# Substitutions in a minibinder against a DsrE family protein

The starting design is an 83-residue minibinder that rests one strand and two helices against its target, a DsrE family protein from Nitrospiraceae.

Target sequence: MSLSLIVLIRKDPTVSQQPVEGLRIALGLSTGPNRLTIILMGNARMLVTDELSPAIMDLDTLEKYLPSIQDLQLPIVLPEGSEQSFDLDPDFSLQKKSKRDIQTLLHEADRVVVF

Starting design: EVIVPGVEDPELAPVAYQLYELMLKAAMGDISEEEAEKEYEKLKKEQLEELKEKGNKKGIEELKEIAEDAFEFYKEMKEILQN

Predicted structure:
């Protein structure tokens, strides 16, 4: 029986390298037997915008990982309304969910890894 | 179960996981604020006593940072999930 894994990323990528590390970990987990969902919150949502901010820490590393995340269509969950603050790149598998639905995801997950 | 990467002292990883799980549960309303505060202080106190016994001064400073970051995580998640 596979586990349900969430990689939750909420730190600001311009002041921490943890968000990019979180995407690296998510890619690694995606090759395993378990179900993986990525949740991006707060300023971490800039990681999947049309134009990446040059202030992102480890930007060159991020640019290496994003094509794989897109090609594999890893499920990425964002809070509803994120498109009002961020120009989201439609090539990703983006799912906008209500606060209640995100709580349900967190309750049902077997593991939540927080970045 | 909540995992928090990036803990420098591996001895502190278990308390970091427990603090973050506690804060997430509180942010989702699964436990009361009074219950969360009581357990938060208990976890900090127990780990602090162990660190003092070992003389691990850098661990004491890291524990303080972990606890503060866990509380910040609580505030962020509460804002997102409850409002």
């Amino acid at each position: 029986m596979s586990l349900s894994l969430i990689v939750l990323i909420r730190k600001d990528p311009t002041v921490s390298q943890q968000p990019v590390e979180g995407l690296r970990i998510a890619l690694g987990l995606s090759t395993g037997p378990n179900r993986l969902t990525i949740i991006l919150m707060g300023n971490a949502r800039m990681l999947v915008t049309d134009e990446l901010s040059p202030a992102i820490m480890d930007l060159d590393t991020l640019e290496k990982y994003l094509p794989s995340i897109q090609d594999l269509q890893l499920p990425i969950v964002l809070p509803e309304g994120s498109e009002q603050s961020f120009d989201l790149d439609p090539d990703f598998s983006l799912q906008k969910k209500s606060k209640r639905d995100i709580q349900t995801l967190l309750h049902e997950a077997d593991r939540v890894v927080v970045f | 179960e909540v995992i928090v990467p990036g803990v420098e002292d591996p001895e502190l990883a278990p308390v970091a996981y427990q603090l973050y799980e506690l804060m997430l549960k509180a942010a989702m309303g699964d436990i009361s604020e009074e219950e969360a505060e009581k357990e938060y202080e208990k976890l900090k106190k127990e780990q602090l006593e162990e660190l003092k016994e070992k003389g691990n001064k850098k661990g004491i400073e890291e524990l303080k940072e972990i606890a503060e970051d866990a509380f910040e995580f609580y505030k962020e998640m509460k804002e997102i999930l409850q409002n």

The binder's first strand pairs with the backbone of target V112 and V114. Its first helix reaches target Q103, L106 and H107, while its third helix covers target L8 and M41 and brings two acidic residues, D69 and E76, up to target R10.

All structures and binding effects here are computed, and none is measured. Every substitution is in the binder, and each mutant is compared with its parent, the best design so far.

## E to L at position 76, I to R at position 80

E76 forms a salt bridge with target R10, and I80 rests against target M41. Do these substitutions make the association less stable?

Result: Yes, it is predicted to be far less stable. No reliable pose emerges. Losing a charge pair and placing a charge beside methionine could both contribute.

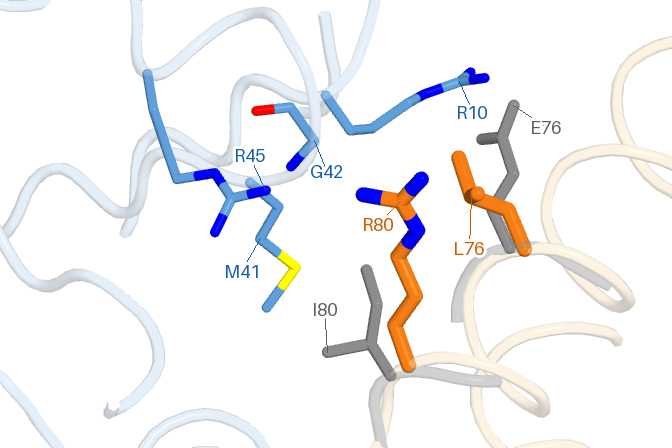
E to L at 76 and I to R at 80, overlaid on the parent's pose near target R10 and M41, with old side chains gray, new ones orange and target residues blue. Each close-up shows one of several predicted models, with close polar atoms joined by dashes; the description keeps to bonds found in a majority of the models.

## E to R at position 76, L to K at position 81

E76 pairs with target R10, while L81 touches target I102 and Q103 and makes a backbone hydrogen bond to the latter. True or false: two basic replacements would boost affinity.

Result: False; predicted affinity drops sharply. The mutant cannot be placed with confidence. Arginine probably repels target R10, and lysine may suit the leucine's largely nonpolar site poorly.

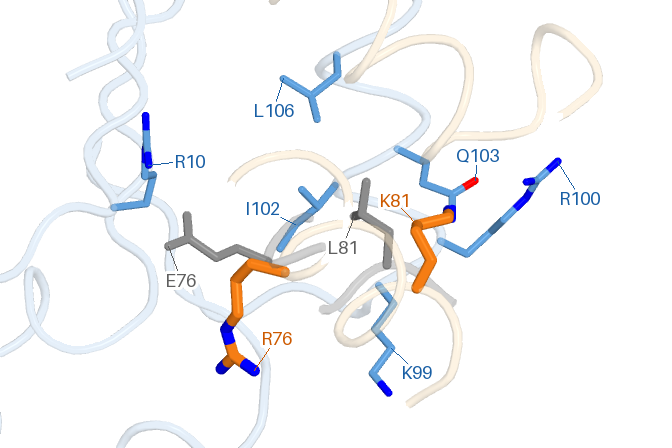
E to R at 76 and L to K at 81, overlaid on the parent's pose near target R10, I102 and Q103.

## E to W at position 79

E79, in the third helix, only grazes target K99. Does tryptophan strengthen, weaken or preserve binding?

Result: It preserves binding, by this estimate, and the parent stays. The ring finds no lasting partner on the target, so its extra surface apparently goes unused.

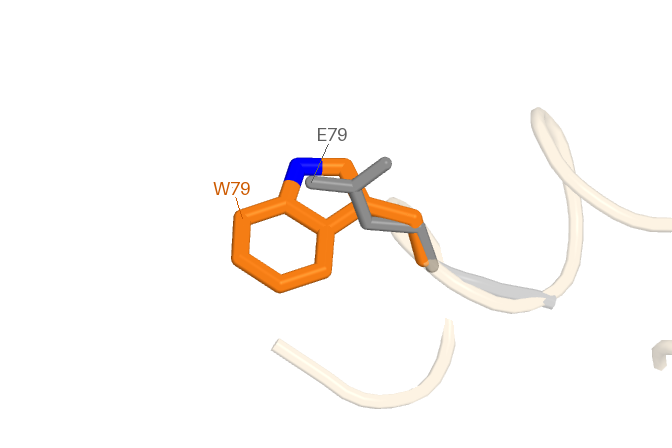
E to W at 79, with no target residue near enough to draw.

## E to R at position 76

Here only the glutamate paired with target R10 changes. Would dropping this mutant mean missing a better binder?

Result: No, drop it; predicted binding declines steeply. This substitution alone is enough to leave the pose uncertain, probably because attraction to target R10 becomes repulsion.

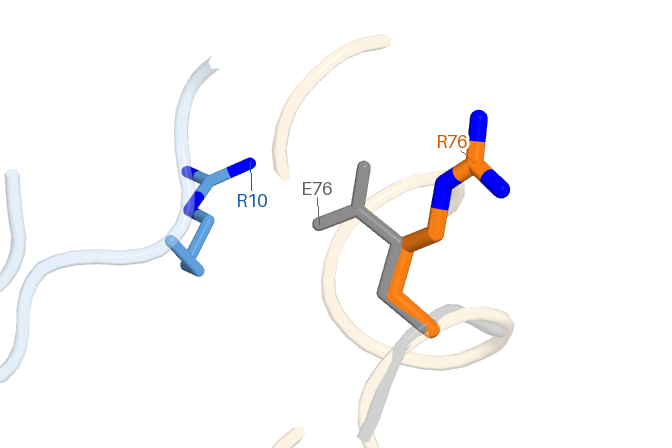
E to R at 76, overlaid on the parent's pose beside target R10.

## F to Y at position 73

F73, in the third helix, nestles against target L8, R10 and V114. If built, would the tyrosine mutant beat the parent?

Result: Probably not; it is predicted to fall short. The ring keeps target R10 and V114 but loses target L8. Its added hydroxyl may be unwelcome beside that nonpolar side chain.

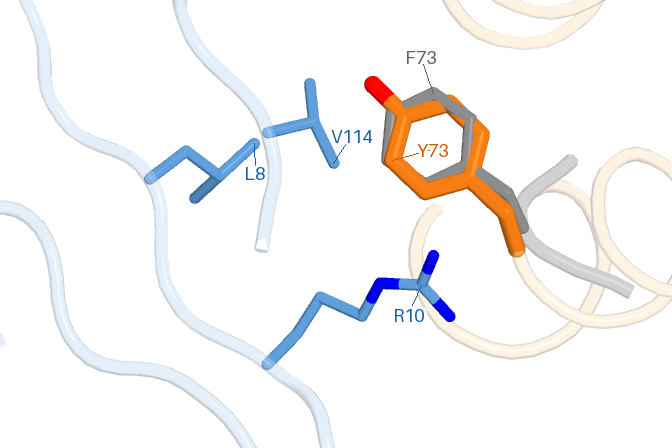
F to Y at 73, among target L8, R10 and V114.

## M to F at position 28, F to Y at position 73

M28, in the first helix, lies against target Q103, L106 and H107, and F73 against target L8, R10 and V114. Does this pair destabilize the association?

Result: Yes, predicted stability falls greatly. No dependable pose is found. Tyrosine alone costs less, suggesting that a rigid ring fits badly where flexible methionine sits.

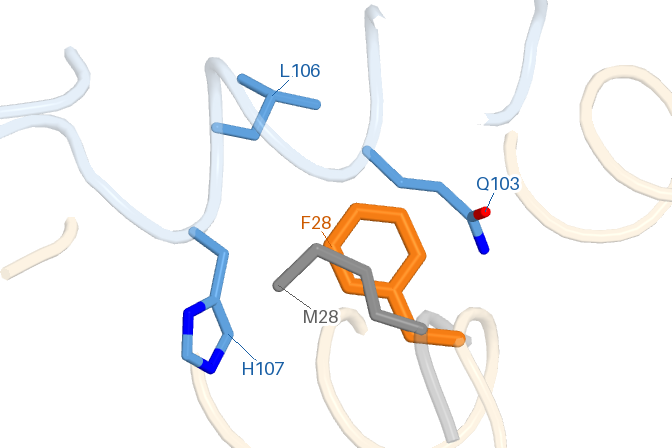
M to F at 28, with target Q103, L106 and H107.

## M to Y at position 77

M77, in the third helix, contacts target L8 and M41. True or false: tyrosine would raise affinity.

Result: False; computed affinity goes down. Y77 meets target Q103 and L106 instead, and binder M28 loses both. Binder D30 also loses its hydrogen bond to target H107, although binder I80 gains target K99. The ring seems to displace useful contacts.

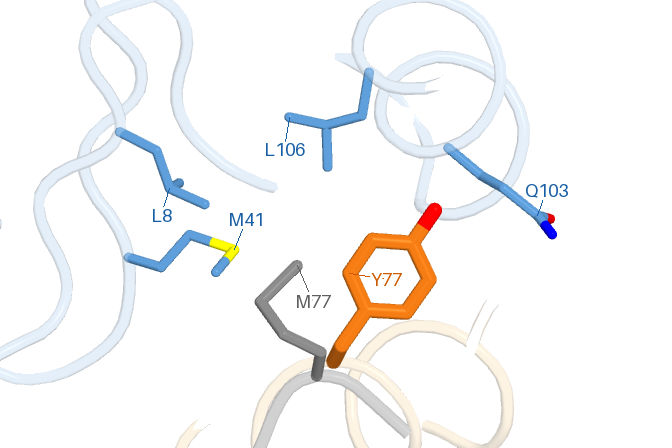
M to Y at 77, with target L8, M41, Q103 and L106.

## N to D at position 83

N83, the binder's last residue, makes a backbone hydrogen bond to target K99. Is binding stronger, weaker or preserved with aspartate?

Result: Preserved, by this estimate, and the parent stays. A salt bridge to target K99 replaces the hydrogen bond. At a chain end, mobility and competing water may limit its value.

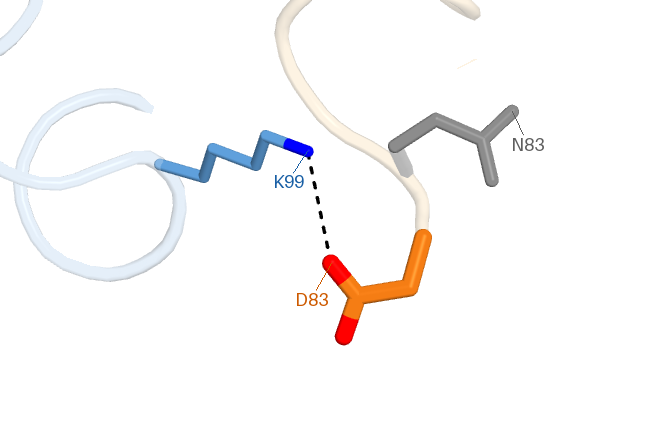
N to D at 83, beside target K99.

## F to Y at position 73, E to Q at position 76

F73 touches target L8, R10 and V114, and E76 pairs with that same arginine. Would skipping this mutant mean overlooking a better binder?

Result: No; binding is expected to be far weaker. Y73 again lacks target L8, and Q76 holds target R10 through a hydrogen bond only. The loss exceeds that from tyrosine alone, which suggests that the negative charge at 76 matters.

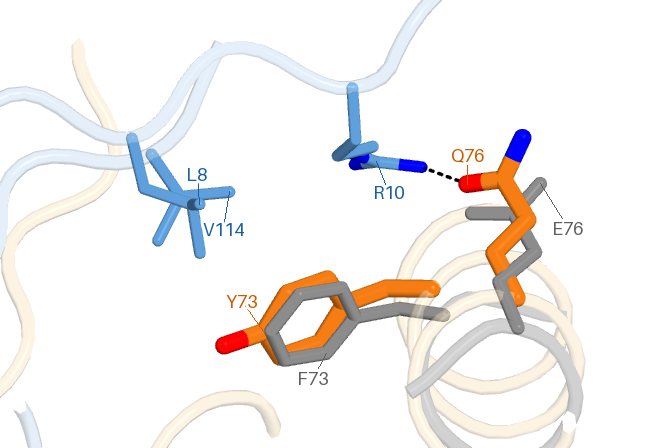
F to Y at 73 and E to Q at 76, with target L8, R10 and V114.

## V to T at position 4, M to E at position 28

V4, in the strand, brushes target V114, while M28 leans on target Q103, L106 and H107. Would this mutant outperform the parent?

Result: Probably not; it falls far short in the prediction. Its placement is uncertain. A carboxylate against target L106 is a plausible cause, though the two substitutions are not tested separately.

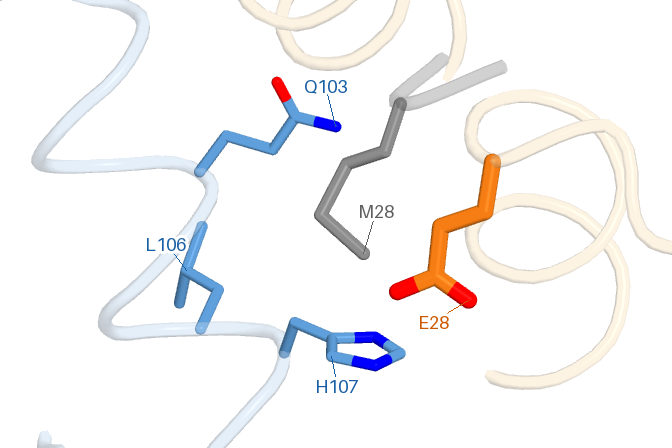
M to E at 28, with target Q103, L106 and H107.

## M to V at position 28

The long side chain of M28 spans target Q103, L106 and H107. Does valine make the association less stable?

Result: Yes, modelled stability decreases. V28 keeps no consistent contact, binder P5 parts from target V113, and binder D30 no longer packs against target H107. Valine is nonpolar but probably too short to reach.

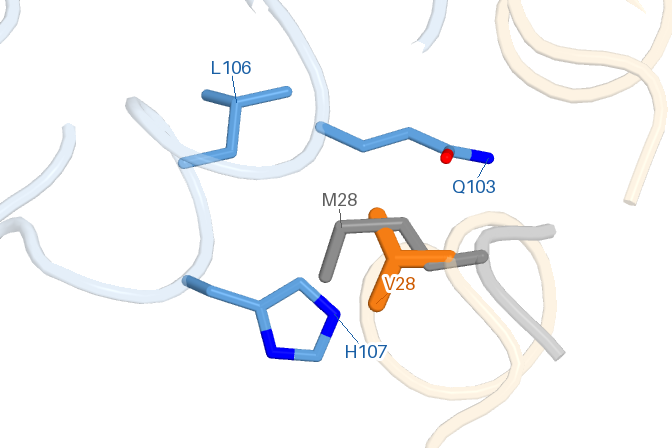
M to V at 28, with target Q103, L106 and H107.

## Y to L at position 20, E to L at position 76

Y20, in the first helix, touches target V114 and hydrogen-bonds to target R10, the salt-bridge partner of E76. True or false: two leucines would boost affinity.

Result: False; predicted affinity is much lower. No convincing pose remains. Leucine can supply neither polar contact to target R10, a likely reason given the other losses at 76.

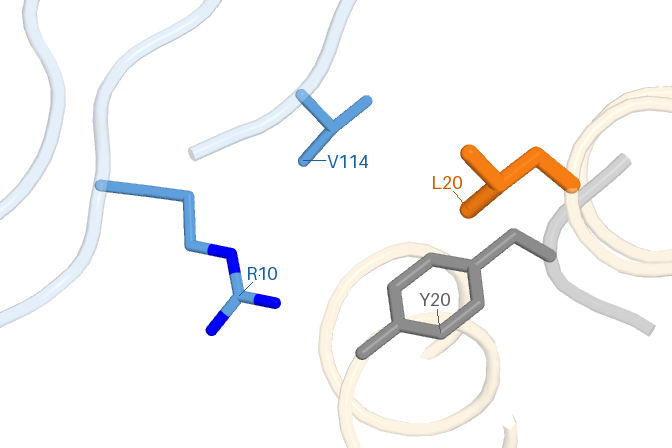
Y to L at 20, near target R10 and V114.

## I to V at position 80

I80, late in the third helix, rests on target M41. Does valine strengthen, weaken or preserve binding?

Result: It strengthens binding, by this estimate, and this mutant becomes the parent. V80 still touches target M41, so the contacts do not explain the gain. One fewer carbon may let the helix settle more comfortably.

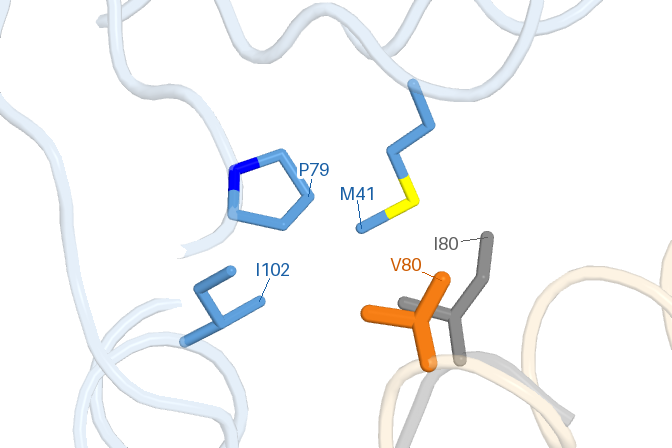
I to V at 80, with target M41, P79 and I102.

## P to G at position 5, V to A at position 80

P5, just past the strand, lies against target V113 and F115, and V80 against target M41. Would dropping this pair mean missing a better binder?

Result: Yes, keep it; predicted binding improves, making it the new parent. G5 forms a backbone hydrogen bond with target V114, binder G6 gains one to target Q18, and A80 retains target M41. Glycine has flexibility and a backbone NH that proline lacks, which may extend the strand pairing. Either substitution, or both, could account for the gain.

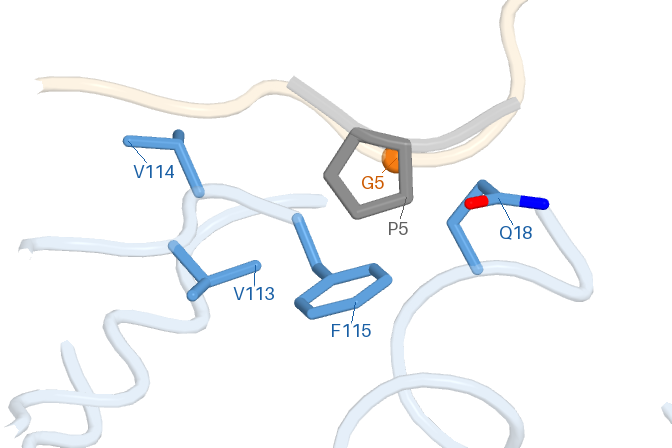
P to G at 5, with target Q18, V113, V114 and F115.

## Y to D at position 17, Y to F at position 20

In the first helix, Y17 has no regular target partner, while Y20 touches target V114 and hydrogen-bonds to target R10. If built, would this mutant beat the parent?

Result: Most likely yes, according to the prediction, and both substitutions carry forward. F20 keeps target V114 without the hydrogen bond, and D17 stays out of steady contact. The hydroxyl at 20 appears dispensable, but the contacts leave the improvement unexplained.

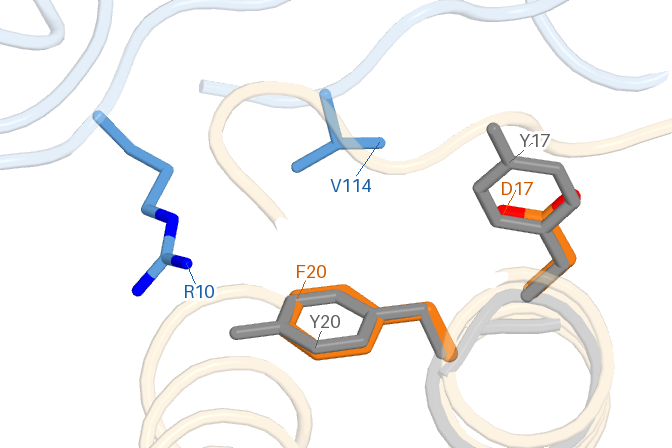
Y to D at 17 and Y to F at 20, with target R10 and V114.

## E to S at position 11, K to E at position 58

Neither E11, in the first helix, nor K58, in the third, steadily touches the target. Does replacing them destabilize the association?

Result: No, computed stability is about the same, and the parent stays. The new residues likewise find no partner, probably explaining the indifference.

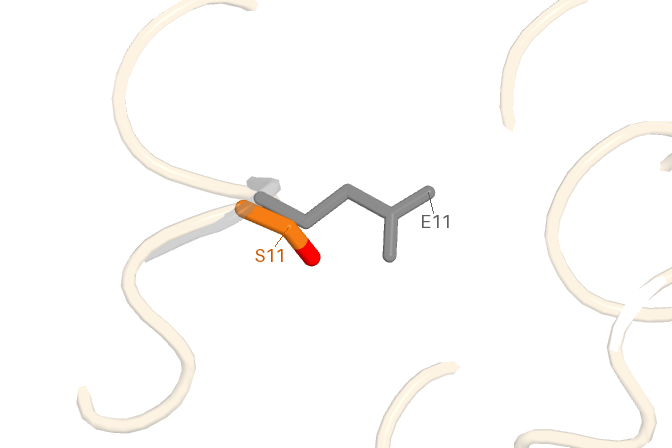
E to S at 11, with no target residue close enough to show.

## K to E at position 58, E to K at position 72

K58 and E72 sit in the third helix without lasting target contacts. True or false: reversing both charges would boost affinity.

Result: False; predicted affinity stays level, and neither is kept. Both new side chains remain unengaged. Binder M77 regains target L8, a contact the parent lacks, without evident benefit.

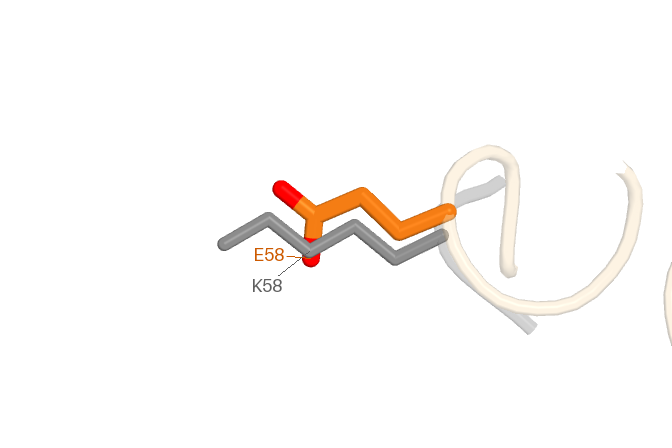
K to E at 58, with no target residue within drawing range.

## E to R at position 76, A to L at position 80

E76 pairs with target R10, and A80 touches target M41. Do these substitutions strengthen, weaken or preserve binding?

Result: They weaken it, by this estimate. R76 gives up the salt bridge and merely skims target M41, and binder Q82 loses its hydrogen bond to target K99. L80 reaches target M41, P79 and I102, binder M28 gains a hydrogen bond to target Q103, and binder M77 meets target L8. These additions apparently cannot offset the charge reversal, and leucine's bulk may carry its own cost.

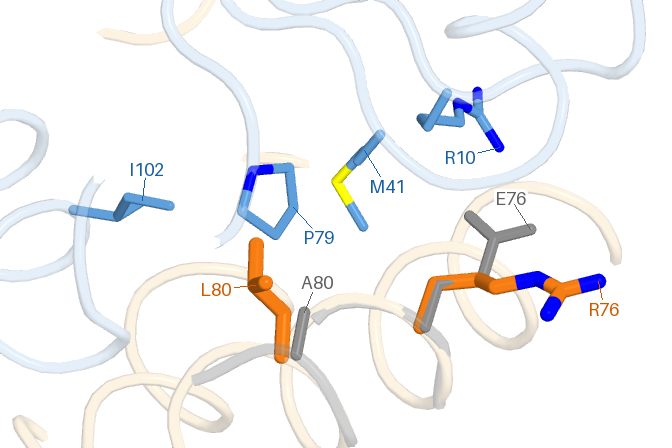
E to R at 76 and A to L at 80, with target R10, M41, P79 and I102.

## E to G at position 1

In the parent, E1 makes backbone hydrogen bonds with target D110 and V112, and both packs against and forms a salt bridge with target R111. Would leaving this mutant out mean missing a better binder?

Result: No, it is predicted to bind about equally, so the parent stays. G1 loses target R111 but keeps the backbone bonds, suggesting that the main chain does the work here.

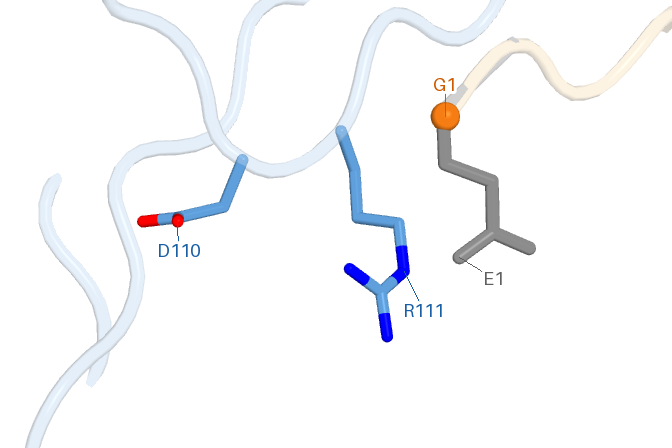
E to G at 1, beside target D110 and R111.

## What this target wants from a binder

The best design carries P to G at position 5, Y to D at position 17, Y to F at position 20 and I to A at position 80. It is predicted to bind far better than the starting design, and its modelled interface is confident.

Final design: EVIVGGVEDPELAPVADQLFELMLKAAMGDISEEEAEKEYEKLKKEQLEELKEKGNKKGIEELKEIAEDAFEFYKEMKEALQN

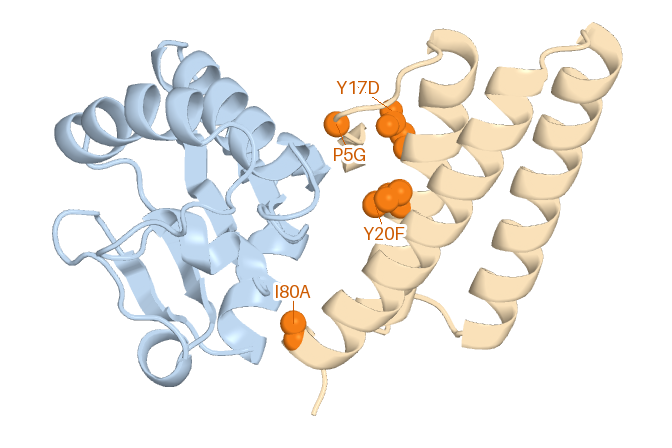
The final complex, with the target pale blue, the binder pale orange and side chains that differ from the start as orange spheres.

The predictions favor a negative charge at binder position 76, facing target R10: every mutant that removes it fares worse. Binder D69, never varied, also pairs with target R10 and K11. Around these charges, the preferred side chains are nonpolar and closely fitted: phenylalanine at 73 against target L8 and V114, methionine at 77 against target M41, and methionine at 28 along target Q103, L106 and H107. Binder L81 shares that target helix, though it is never changed alone.

They also favor a small nonpolar residue at 80 and a strand that pairs with the target's backbone. Glycine at 5, aspartate at 17, phenylalanine at 20 and alanine at 80 are each supported only as part of a pair.

For predicted binding, avoid a neutral or positive residue at 76, tyrosine at 73 or 77, and valine at 28. Paired substitutions also cast doubt on a ring or an acid at 28 and on positive charges at 80 or 81. Changes at the chain ends offer little.